The surface that the nanobody covered on its target, a TfoX/Sxy family protein from Acuticoccus, was a set of strands and adjoining loops rich in aromatic and methionine side chains. All structures and outcomes described here were computed, and no affinity was measured.

Target sequence: MDEADLQDLFAPFGPVTVNRMFGGKGVWADGVMIALVAYGELYMKTDAANAPMFEGEAPFSFRRGEKTITTNLVKLPAACFDDADMLVRYAASSLEAARRSAAKKPPRRARRGVRKER

Starting nanobody: QVQLQESGGGLVQAGGSLRLSCAASGRTDDITAYAWFRQTPGKEREFVAAILLDFDATLYADSVKGRLTISRGNAKNTVSLQMNVLKPDDTAVYYCAAQSARGYRSTEYWGQGTQVTVSS

Folding the sequences together gives this model.
Amino acid sequence: MDEADLQDLFAPFGPVTVNRMFGGKGVWADGVMIALVAYGELYMKTDAANAPMFEGEAPFSFRRGEKTITTNLVKLPAACFDDADMLVRYAASSLEAARRSAAKKPPRRARRGVRKER
Amino acid sequence: QVQLQESGGGLVQAGGSLRLSCAASGRTDDITAYAWFRQTPGKEREFVAAILLDFDATLYADSVKGRLTISRGNAKNTVSLQMNVLKPDDTAVYYCAAQSARGYRSTEYWGQGTQVTVSS
């Protein structure tokens, strides 16, 4: 799934920016990451508020030693690829989840704030 | 500017192990991901493994799954690639990479590479 495919998919929702991530792609709307493309699949940001919408869909998971770690990124339902109204509802829910996550995040050293170039 | 220095490459027999290391310096506070790629002559650079720091998650190419492990190193701003059960097909130049993000914009930084040669 390339950048053009993602921009076409999300067009009913609004403009998105796609950046390359190693091993995948990040999908951004309004300054926050709302989705990850990994292993050829599209995973949407979720939290407790929107997780019920994704019931039955596979989360993005990975191995750490012998354990499987499950994330809060969940596969976009297949119907969203053919239903623009559904796509809009799901994408909007992930934007709100990403906004809630950003608002709760304790500053991890605030990343030094803005630094002016010399 | 982020500078990356790889180490740990060399010659090893098939079935053996190597541990690659990569140290990042410069403006490292905004790094959001580290990765390893590899390249054989006449082929394009191939993704091997990544750590996505924002998700505390790792990704692997299918060809290396279960044999190669990416992890944060013991020293600050380092990443390692543990390579087990090596095969001649793993022979390549291995590149460390880092992604630095500022909002939706990102910059990729690359090391100069370290040679891994696996003899049969």
């Amino acid at each position: 799934m390339d950048e053009a495919d993602l921009q076409d998919l999300f067009a009913p929702f609004g403009p998105v920016t796609v950046n390359r991530m190693f091993g995948g792609k990040g999908v951004w709307a309004d300054g926050v990451m709302i989705a990850l493309v990994a292993y050829g699949e599209l995973y949407m940001k979720t939290d407790a508020a929107n997780a019920p919408m994704f019931e039955g869909e596979a989360p993005f998971s990975f191995r750490r030693g012998e354990k499987t770690i499950t994330t809060n990124l969940v596969k976009l339902p297949a119907a969203c690829f053919d239903d623009a109204d559904m796509l809009v509802r799901y994408a909007a829910s992930s934007l709100e989840a990403a906004r809630r996550s950003a608002a709760k995040k304790p500053p991890r050293r605030a990343r030094r704030g803005v630094r002016k170039e010399r | 500017q982020v500078q990356l220095q790889e180490s740990g490459g060399g010659l090893v027999q098939a079935g053996g192990s190597l541990r690659l290391s990569c140290a990042a310096s410069g403006r490292t506070d905004d790094i959001t991901a580290y990765a390893w790629f590899r390249q054989t002559p006449g082929k394009e650079r191939e993704f091997v493994a990544a750590i996505l720091l924002d998700f505390d998650a790792t990704l692997y190419a299918d060809s290396v799954k279960g044999r190669l492990t990416i992890s944060r190193g013991n020293a600050k701003n380092t990443v390692s690639l543990q390579m087990n059960v090596l095969k001649p097909d793993d022979t390549a130049v291995y590149y460390c990479a880092a992604q630095s993000a500022r909002g939706y914009r990102s910059t990729e930084y690359w090391g100069q590479g370290t040679q891994v040669t696996v003899s049969s």

Residues are numbered sequentially along each chain, not by an antibody scheme, and mutations always refer to the binder. At the start, the target's Phe22 was surrounded by binder residues Ala33, Ala35, Phe37, Phe47, Ala50, Ala97, Gln99 and Glu108. CDR2 lay across the target's Met21, Met33, Leu36, Phe60, Phe62 and Leu73, while Tyr104 of CDR3 rested on the target's Thr17 and Trp28. Each trial mutated the best design so far and was judged against it.

## Trial 1: positions 29, 56 and 57

The Asp29Val/Asp56Phe/Ala57Arg variant looked like a far worse binder in the prediction, and no reliable pose emerged. In CDR2, Asp56 had formed a salt bridge with the target's Arg64, and Ala57 had sat against the target's Phe60 and Phe62. Removing the acid while putting a long cation beside those rings may have been costly. Asp29, in CDR1, had only grazed the target.

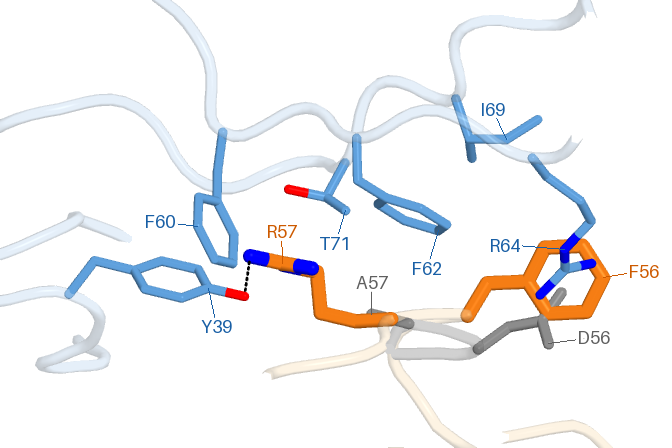
Ala57Arg and Asp56Phe with target Phe60, Phe62 and Arg64; in close-ups, old side chains are gray, new ones orange and target residues blue. In every panel, a dashed line is a polar contact in that particular model; the text goes by what most predictions agree on, which may be fewer bonds.

## Trial 2: position 101

With Ala101Met, the predicted interaction was essentially unaffected. This CDR3 alanine had made no lasting contact, whereas methionine reached the target's Asn19 and Trp28. A flexible, nonpolar chain suits a tryptophan face, but the added contact brought no clear advantage, and the starting design was retained.

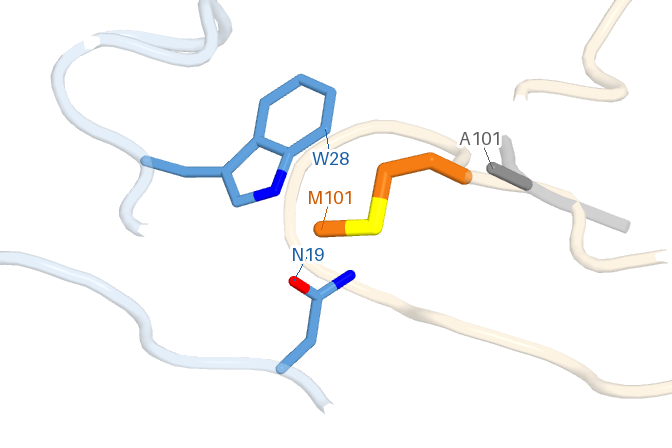
Ala101Met with target Asn19 and Trp28.

## Trial 3: positions 52, 54 and 102

Swapped into the starting design, Leu52Phe/Asp54Arg/Arg102Thr severely impaired predicted binding, leaving the complex without a dependable model. Only Leu52, in CDR2, had been in steady contact, lying against the target's Met21 and Leu36. A rigid ring might have crowded that space, although the two accompanying charge changes could also have been responsible.

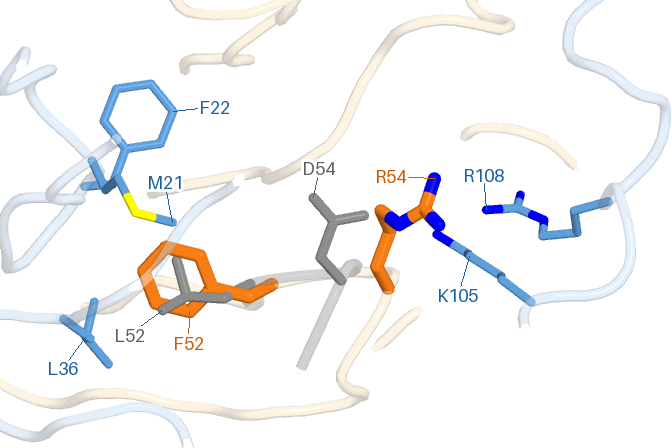
Leu52Phe and Asp54Arg, laid onto the earlier design's pose, with target Met21, Leu36, Lys105 and Arg108.

## Trial 4: positions 29, 52 and 108

As far as predicted binding went, Asp29Gln/Leu52Val/Glu108Val was neutral. The shorter Val52 kept the target's Met21 but lost Leu36, which binder Phe55 picked up. Gln29 met the target's Arg108, and Val108 in CDR3 still touched the target's Phe22, while binder Leu59 lost the target's Tyr39 and Phe60. Gains and losses may have balanced, and the set was not kept.

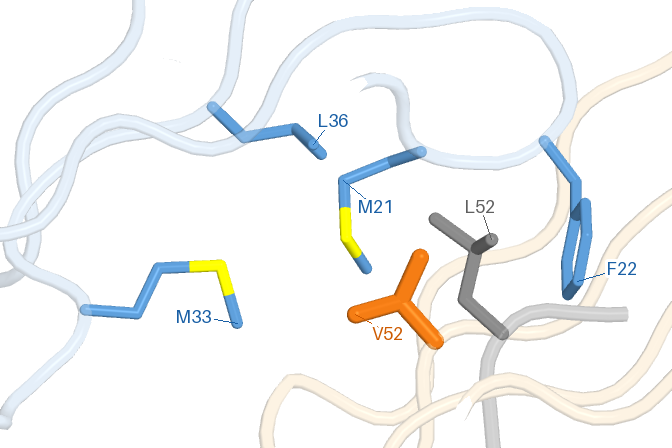
Leu52Val with target Met21, Phe22, Met33 and Leu36.

## Trial 5: positions 33, 58 and 104

The computed verdict on Ala33Tyr/Thr58Leu/Tyr104Ser was a loss, and the variant could not be placed with confidence. Ala33, in CDR1, had helped line the pocket around the target's Phe22, where a tyrosine plausibly lacked room. However, the variant also enlarged Thr58 near the target's Phe62 and removed the ring that lay on the target's Trp28, so the cause remained open.

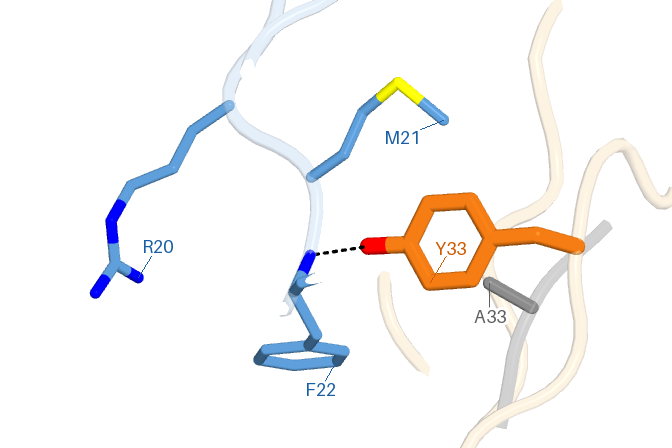
Ala33Tyr with target Arg20, Met21 and Phe22.

## Trial 6: positions 55, 99 and 104

Phe55Tyr/Gln99Leu/Tyr104Gly was predicted to make a worse binder. Tyr55 kept the target's Met33 and Leu73 but brought a hydroxyl into nonpolar surroundings. Leu99 touched the target's Met21 and Phe22, yet could not reproduce the hydrogen bond from Gln99 to the backbone of the target's Arg20. Gly104 merely brushed the surface that tyrosine had covered.

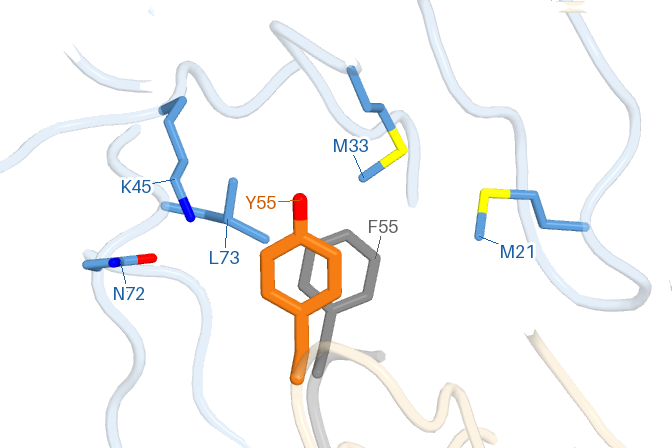
Phe55Tyr with target Met21, Met33, Lys45 and Leu73.

## Trial 7: positions 55, 99 and 105

The modelled interaction also suffered with Phe55Tyr/Gln99Leu/Arg105Lys. Tyr55 and Leu99 made the same contacts as before, and neither residue at binder position 105 engaged the target steadily. Since Tyr104 was intact this time, suspicion fell on the shared pair of mutations, without distinguishing the added hydroxyl from the lost hydrogen bond.

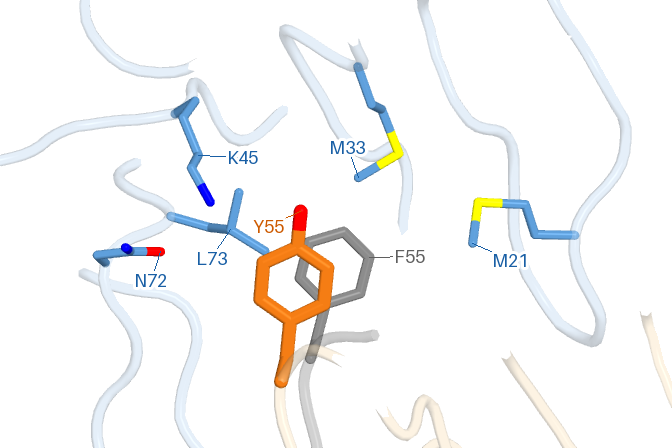
Phe55Tyr with target Met33, Asn72 and Leu73.

## Trial 8: position 104

Introduced alone, Tyr104Gly did not appreciably alter predicted binding and was not adopted. The binder gave up its packing against the target's Thr17 and Trp28, retaining only a glancing touch on Thr17. The ring thus seemed dispensable in this design, which further implicated Phe55Tyr/Gln99Leu in the preceding losses.

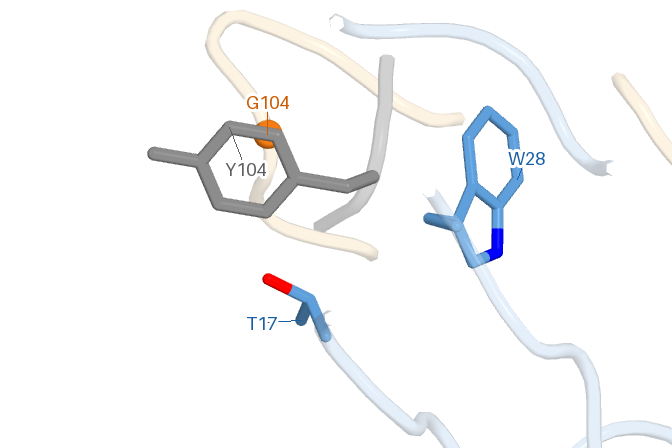
Tyr104Gly with target Thr17 and Trp28.

## Trial 9: position 34

For computed binding, Tyr34Phe was neutral. Either ring at this CDR1 position only skimmed the target's Phe22, so the hydroxyl apparently contributed little. A new contact between binder Arg102 and the target's Arg111 brought no evident benefit, and tyrosine stayed.

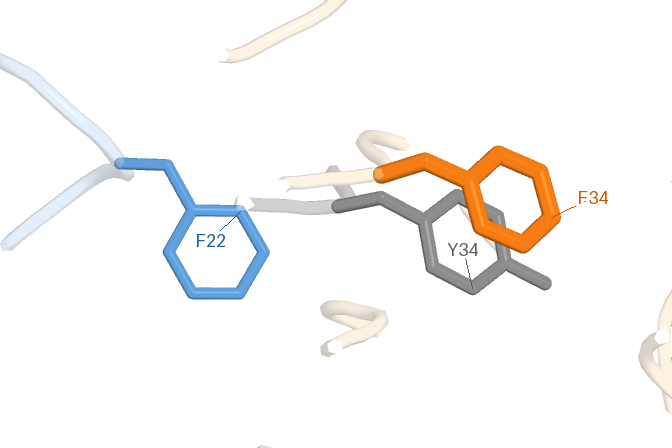
Tyr34Phe with target Phe22.

## Trial 10: position 108

The prediction for Glu108Met was a loss. Both side chains lay against the target's Phe22, so the contacts did not explain it. Removing an acid near the target's Arg20 might have mattered, but valine had been tolerated here in trial 4, alongside other mutations, so charge was unlikely to be the whole explanation.

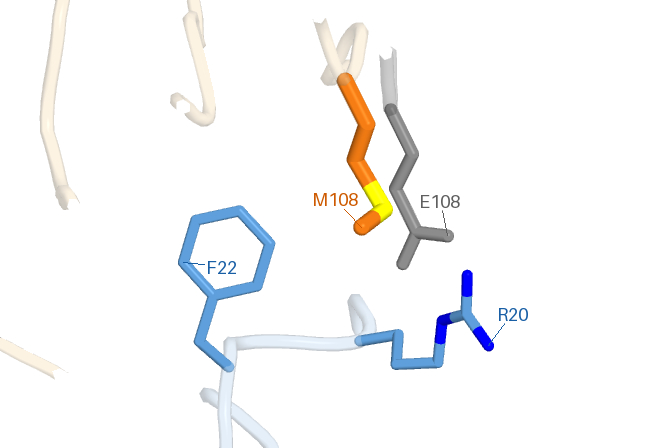
Glu108Met with target Arg20 and Phe22.

## Trial 11: positions 27, 30 and 104

In the model, Arg27Lys/Asp30Glu/Tyr104Ile looked like neither a better nor a worse binder. Lys27 in CDR1 lost the salt bridge that arginine had made with the target's Glu117, and position 30 remained without steady contact. Ile104 held the target's Thr17 but not Trp28. Neither lost contact seemed essential, and the starting design remained the best so far.

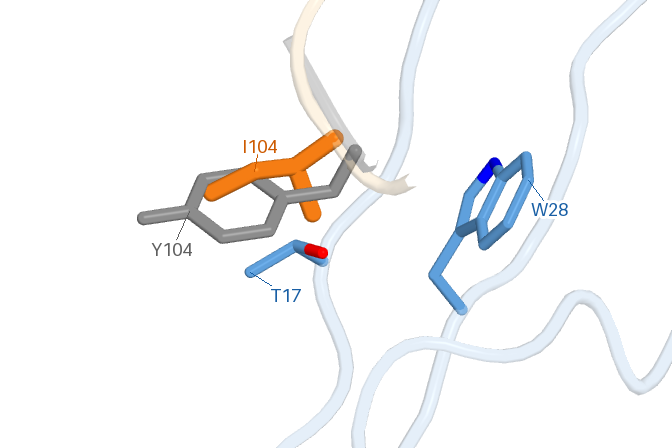
Tyr104Ile with target Thr17 and Trp28.

## Trial 12: positions 53, 54, 58 and 101

The predicted interaction benefited from Leu53Phe/Asp54Asn/Thr58Ala/Ala101Met, and this became the best design so far. In CDR2, uncharged Asn54 settled against the target's Met33, the smaller Ala58 met the target's Phe62, and Phe55 extended its contacts to the target's Met21 and Leu36. Phe53 found no steady partner, while Met101 again lay on the target's Trp28. Because Ala101Met alone had been neutral, a closer fit of CDR2 was the likelier explanation, although no single mutation could be credited.

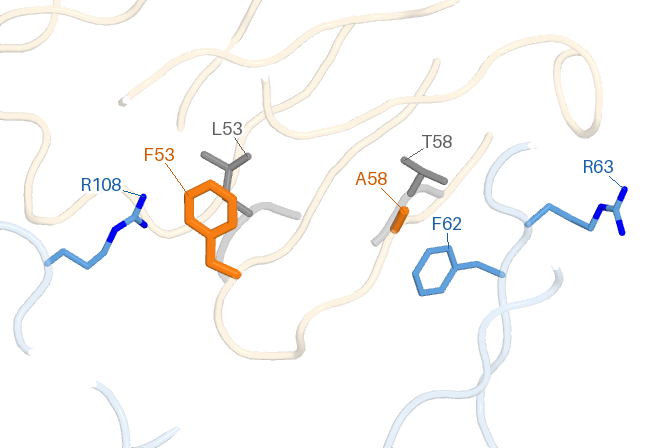
Thr58Ala and Leu53Phe with target Phe62, Arg63 and Arg108.

## Trial 13: position 57

Added to that design, Ala57Val boosted predicted binding and was carried forward. Valine faced the same target rings as alanine, Phe60 and Phe62, and binder Phe55 gained a contact with the target's Gly26. Two extra methyl groups probably filled the aromatic patch more completely, without the length or charge of the arginine in trial 1.

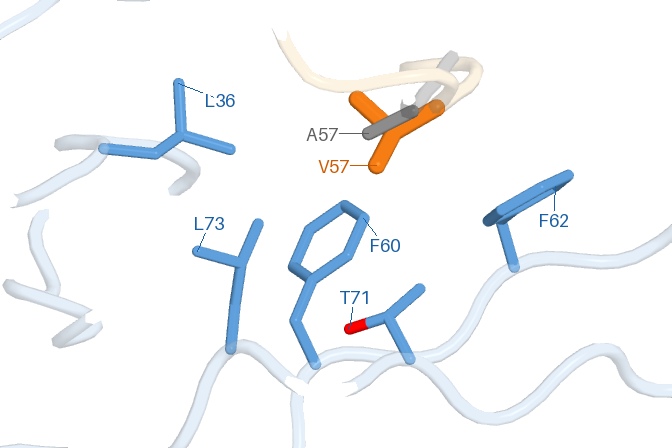
Ala57Val with target Phe60, Phe62 and Thr71.

## Trial 14: positions 59, 106 and 108

In terms of predicted binding, Leu59Val/Ser106Ile/Glu108Asp was beneficial, and all three mutations were kept. Val59 in CDR2 retained the target's Gly23 and Tyr39 while releasing Ala38 and Phe60, and binder Phe55 lost the target's Gly26. In CDR3, Ile106 reached the target's Asn19, where serine had made no steady contact, and Asp108 stayed against the target's Phe22, preserving the charge on a shorter chain. The new packing or a better-placed acid may have helped, but their effects were not separated.

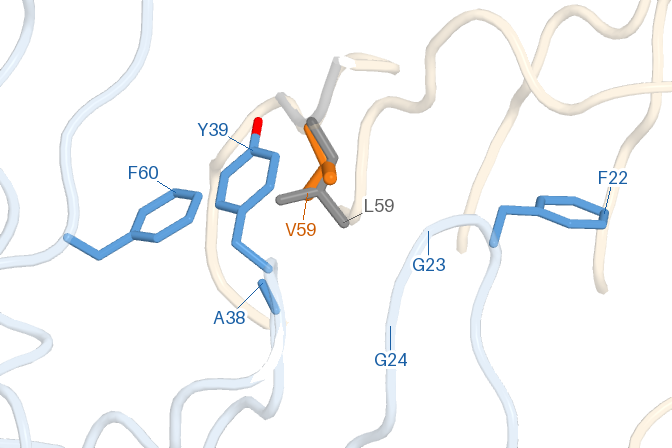
Leu59Val with target Gly23, Ala38, Tyr39 and Phe60.

## Trial 15: position 105

The computed outcome for Arg105Lys was no change, and arginine was retained. Neither side chain at this CDR3 position made lasting contact with the target, and both carry a positive charge. This supported the view that the same mutation had been a bystander in trial 7.

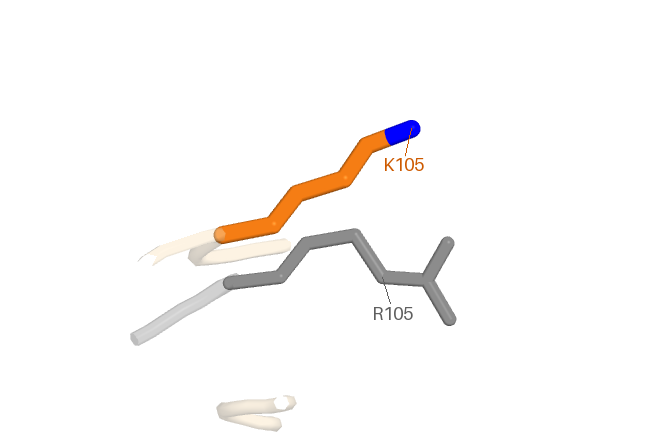
Arg105Lys, with no target residue close enough to be drawn.

## Trial 16: positions 30, 54 and 55

The Asp30Ile/Asn54Ser/Phe55Leu variant was expected to bind less well than the best design so far. Binder Phe55 had spanned the target's Met21, Met33, Ala35, Leu36 and Leu73, whereas leucine held only Met33 and Leu36. Ser54 loosened the contact with the target's Met33, and Ile30 removed a salt bridge that Asp30 had by then formed with the target's Arg108. Binder Lys65 also left the target's Tyr39. The smaller residue at position 55 was a plausible cause among several.

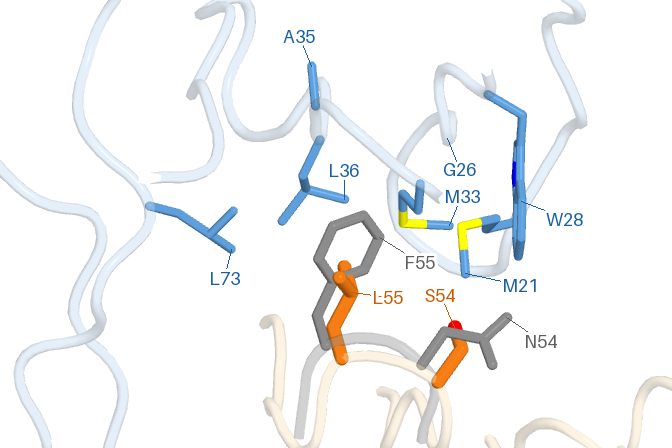
Phe55Leu and Asn54Ser with target Met21, Met33, Ala35, Leu36 and Leu73.

## Trial 17: positions 29, 52, 55 and 108

The modelled interaction suffered greatly with Asp29Gln/Leu52Ile/Phe55Leu/Asp108Trp, and no trustworthy pose was obtained. The binder again lost its broadly packed Phe55 ring, while a bulky tryptophan replaced the small acid beside the target's Phe22. These were likelier culprits than the other mutations, since Gln29 and a β-branched residue at position 52 had both appeared in the neutral variant of trial 4.

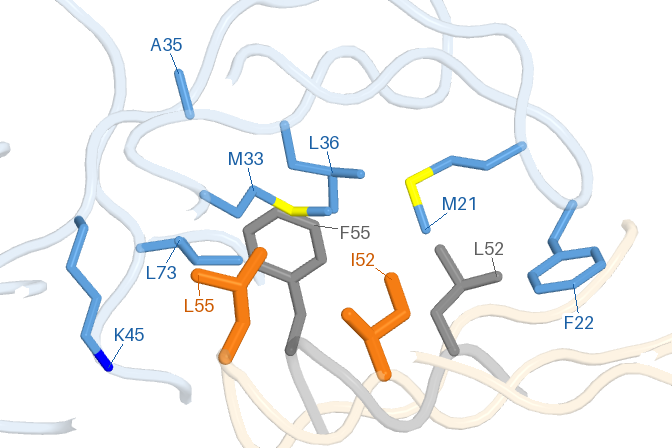
Phe55Leu and Leu52Ile with target Met21, Met33, Leu36 and Leu73.

## Trial 18: positions 32, 53 and 98

Thr32Val/Phe53Leu/Ala98Leu improved predicted binding and became the best design so far. Replacing a hydroxyl with a methyl group, Val32 in CDR1 packed against the target's Met21, a suitably nonpolar partner. The restored Leu53 made no steady contact, and Leu98 in CDR3, like alanine, only grazed the target's Phe22.

The neighbours also rearranged. Binder Leu52 and Phe55 left the target's Met21 and gained its Leu36 and Lys45, respectively, while binder Gln99 gained Met21 and binder Ala33 lost the target's Phe22. Repacking around Met21 may explain the improvement, although Val32 was never tested alone.

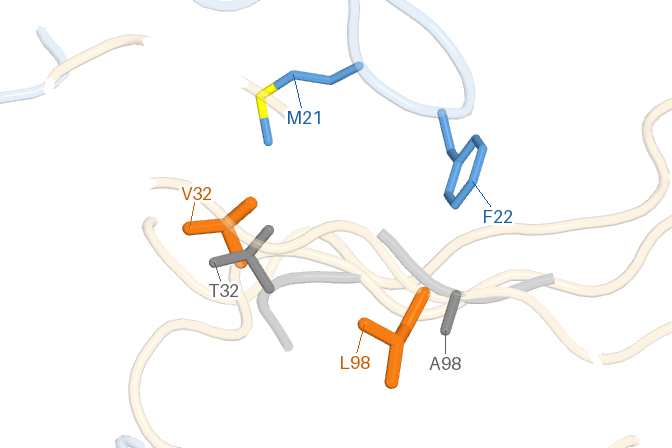
Thr32Val and Ala98Leu with target Met21 and Phe22.

## Trial 19: position 99

For predicted binding, Gln99Lys was detrimental. Lysine lay against the target's Arg20, Met21 and Phe22, but lacked the hydrogen bond that glutamine by then made to the Phe22 backbone. Binder Ala33 and Leu52 regained earlier contacts, while Asn54 lost the target's Trp28, and Tyr104 lost the target's Thr17 and a backbone hydrogen bond to Asn19. Both lysine and the earlier leucine gave up a bond to the target's backbone, suggesting that the amide mattered; a positive charge beside Arg20 may have added to the cost.

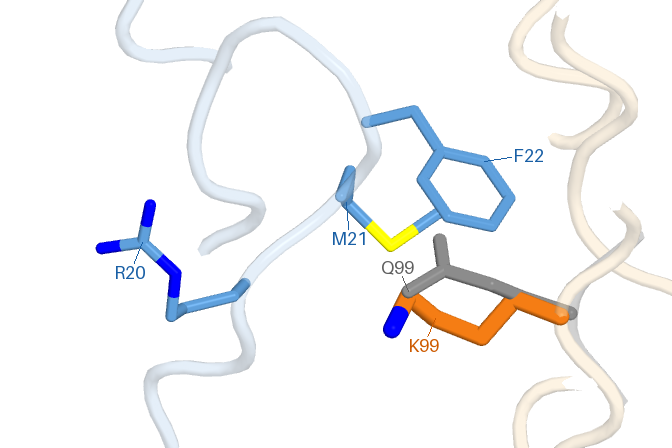
Gln99Lys with target Arg20, Met21 and Phe22.

## The resulting design and what the target favored

The best design overall came from trial 18. It had a confidently modelled interface and was predicted to bind far better than the starting nanobody, from which it differed by Thr32Val/Asp54Asn/Ala57Val/Thr58Ala/Leu59Val/Ala98Leu/Ala101Met/Ser106Ile/Glu108Asp.

Final sequence: QVQLQESGGGLVQAGGSLRLSCAASGRTDDIVAYAWFRQTPGKEREFVAAILLNFDVAVYADSVKGRLTISRGNAKNTVSLQMNVLKPDDTAVYYCALQSMRGYRITDYWGQGTQVTVSS

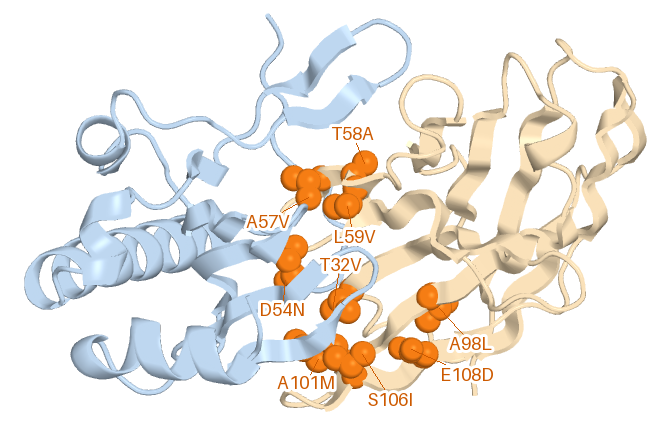
The whole final complex, with the target pale blue, the binder pale orange and side chains that differ from the start as orange spheres.

The predictions favored a binder that enclosed the target's Phe22 with small residues (Ala35, Ala50, Ala97) and framework aromatics (Phe37, Phe47, Trp110), although these were never varied. At the rim of that pocket, they favored Gln99, hydrogen bonded to the target's backbone, and a short side chain at position 108, where aspartate ultimately formed a salt bridge with the target's Arg20.

Across the neighbouring surface, they favored Phe55 on the target's Met33, Leu36 and Leu73, and a compact hydrophobe, Val57, against the target's Phe60 and Phe62. Val32, Asn54, Ala58, Val59 and Ile106 completed the binder's fit, but each had arrived in a group. Binder positions 34, 101, 104 and 105 tolerated the substitutions tested singly.

The clearest mutations to avoid, according to the predictions, were Gln99Lys and Glu108Met. Combinations that replaced binder Phe55, put arginine at 57, or introduced aromatic bulk at 33, 52 or 108 also fared poorly. Overall, the models favored modest nonpolar adjustments that preserved the pocket around the target's Phe22 and the polar contacts at its edge.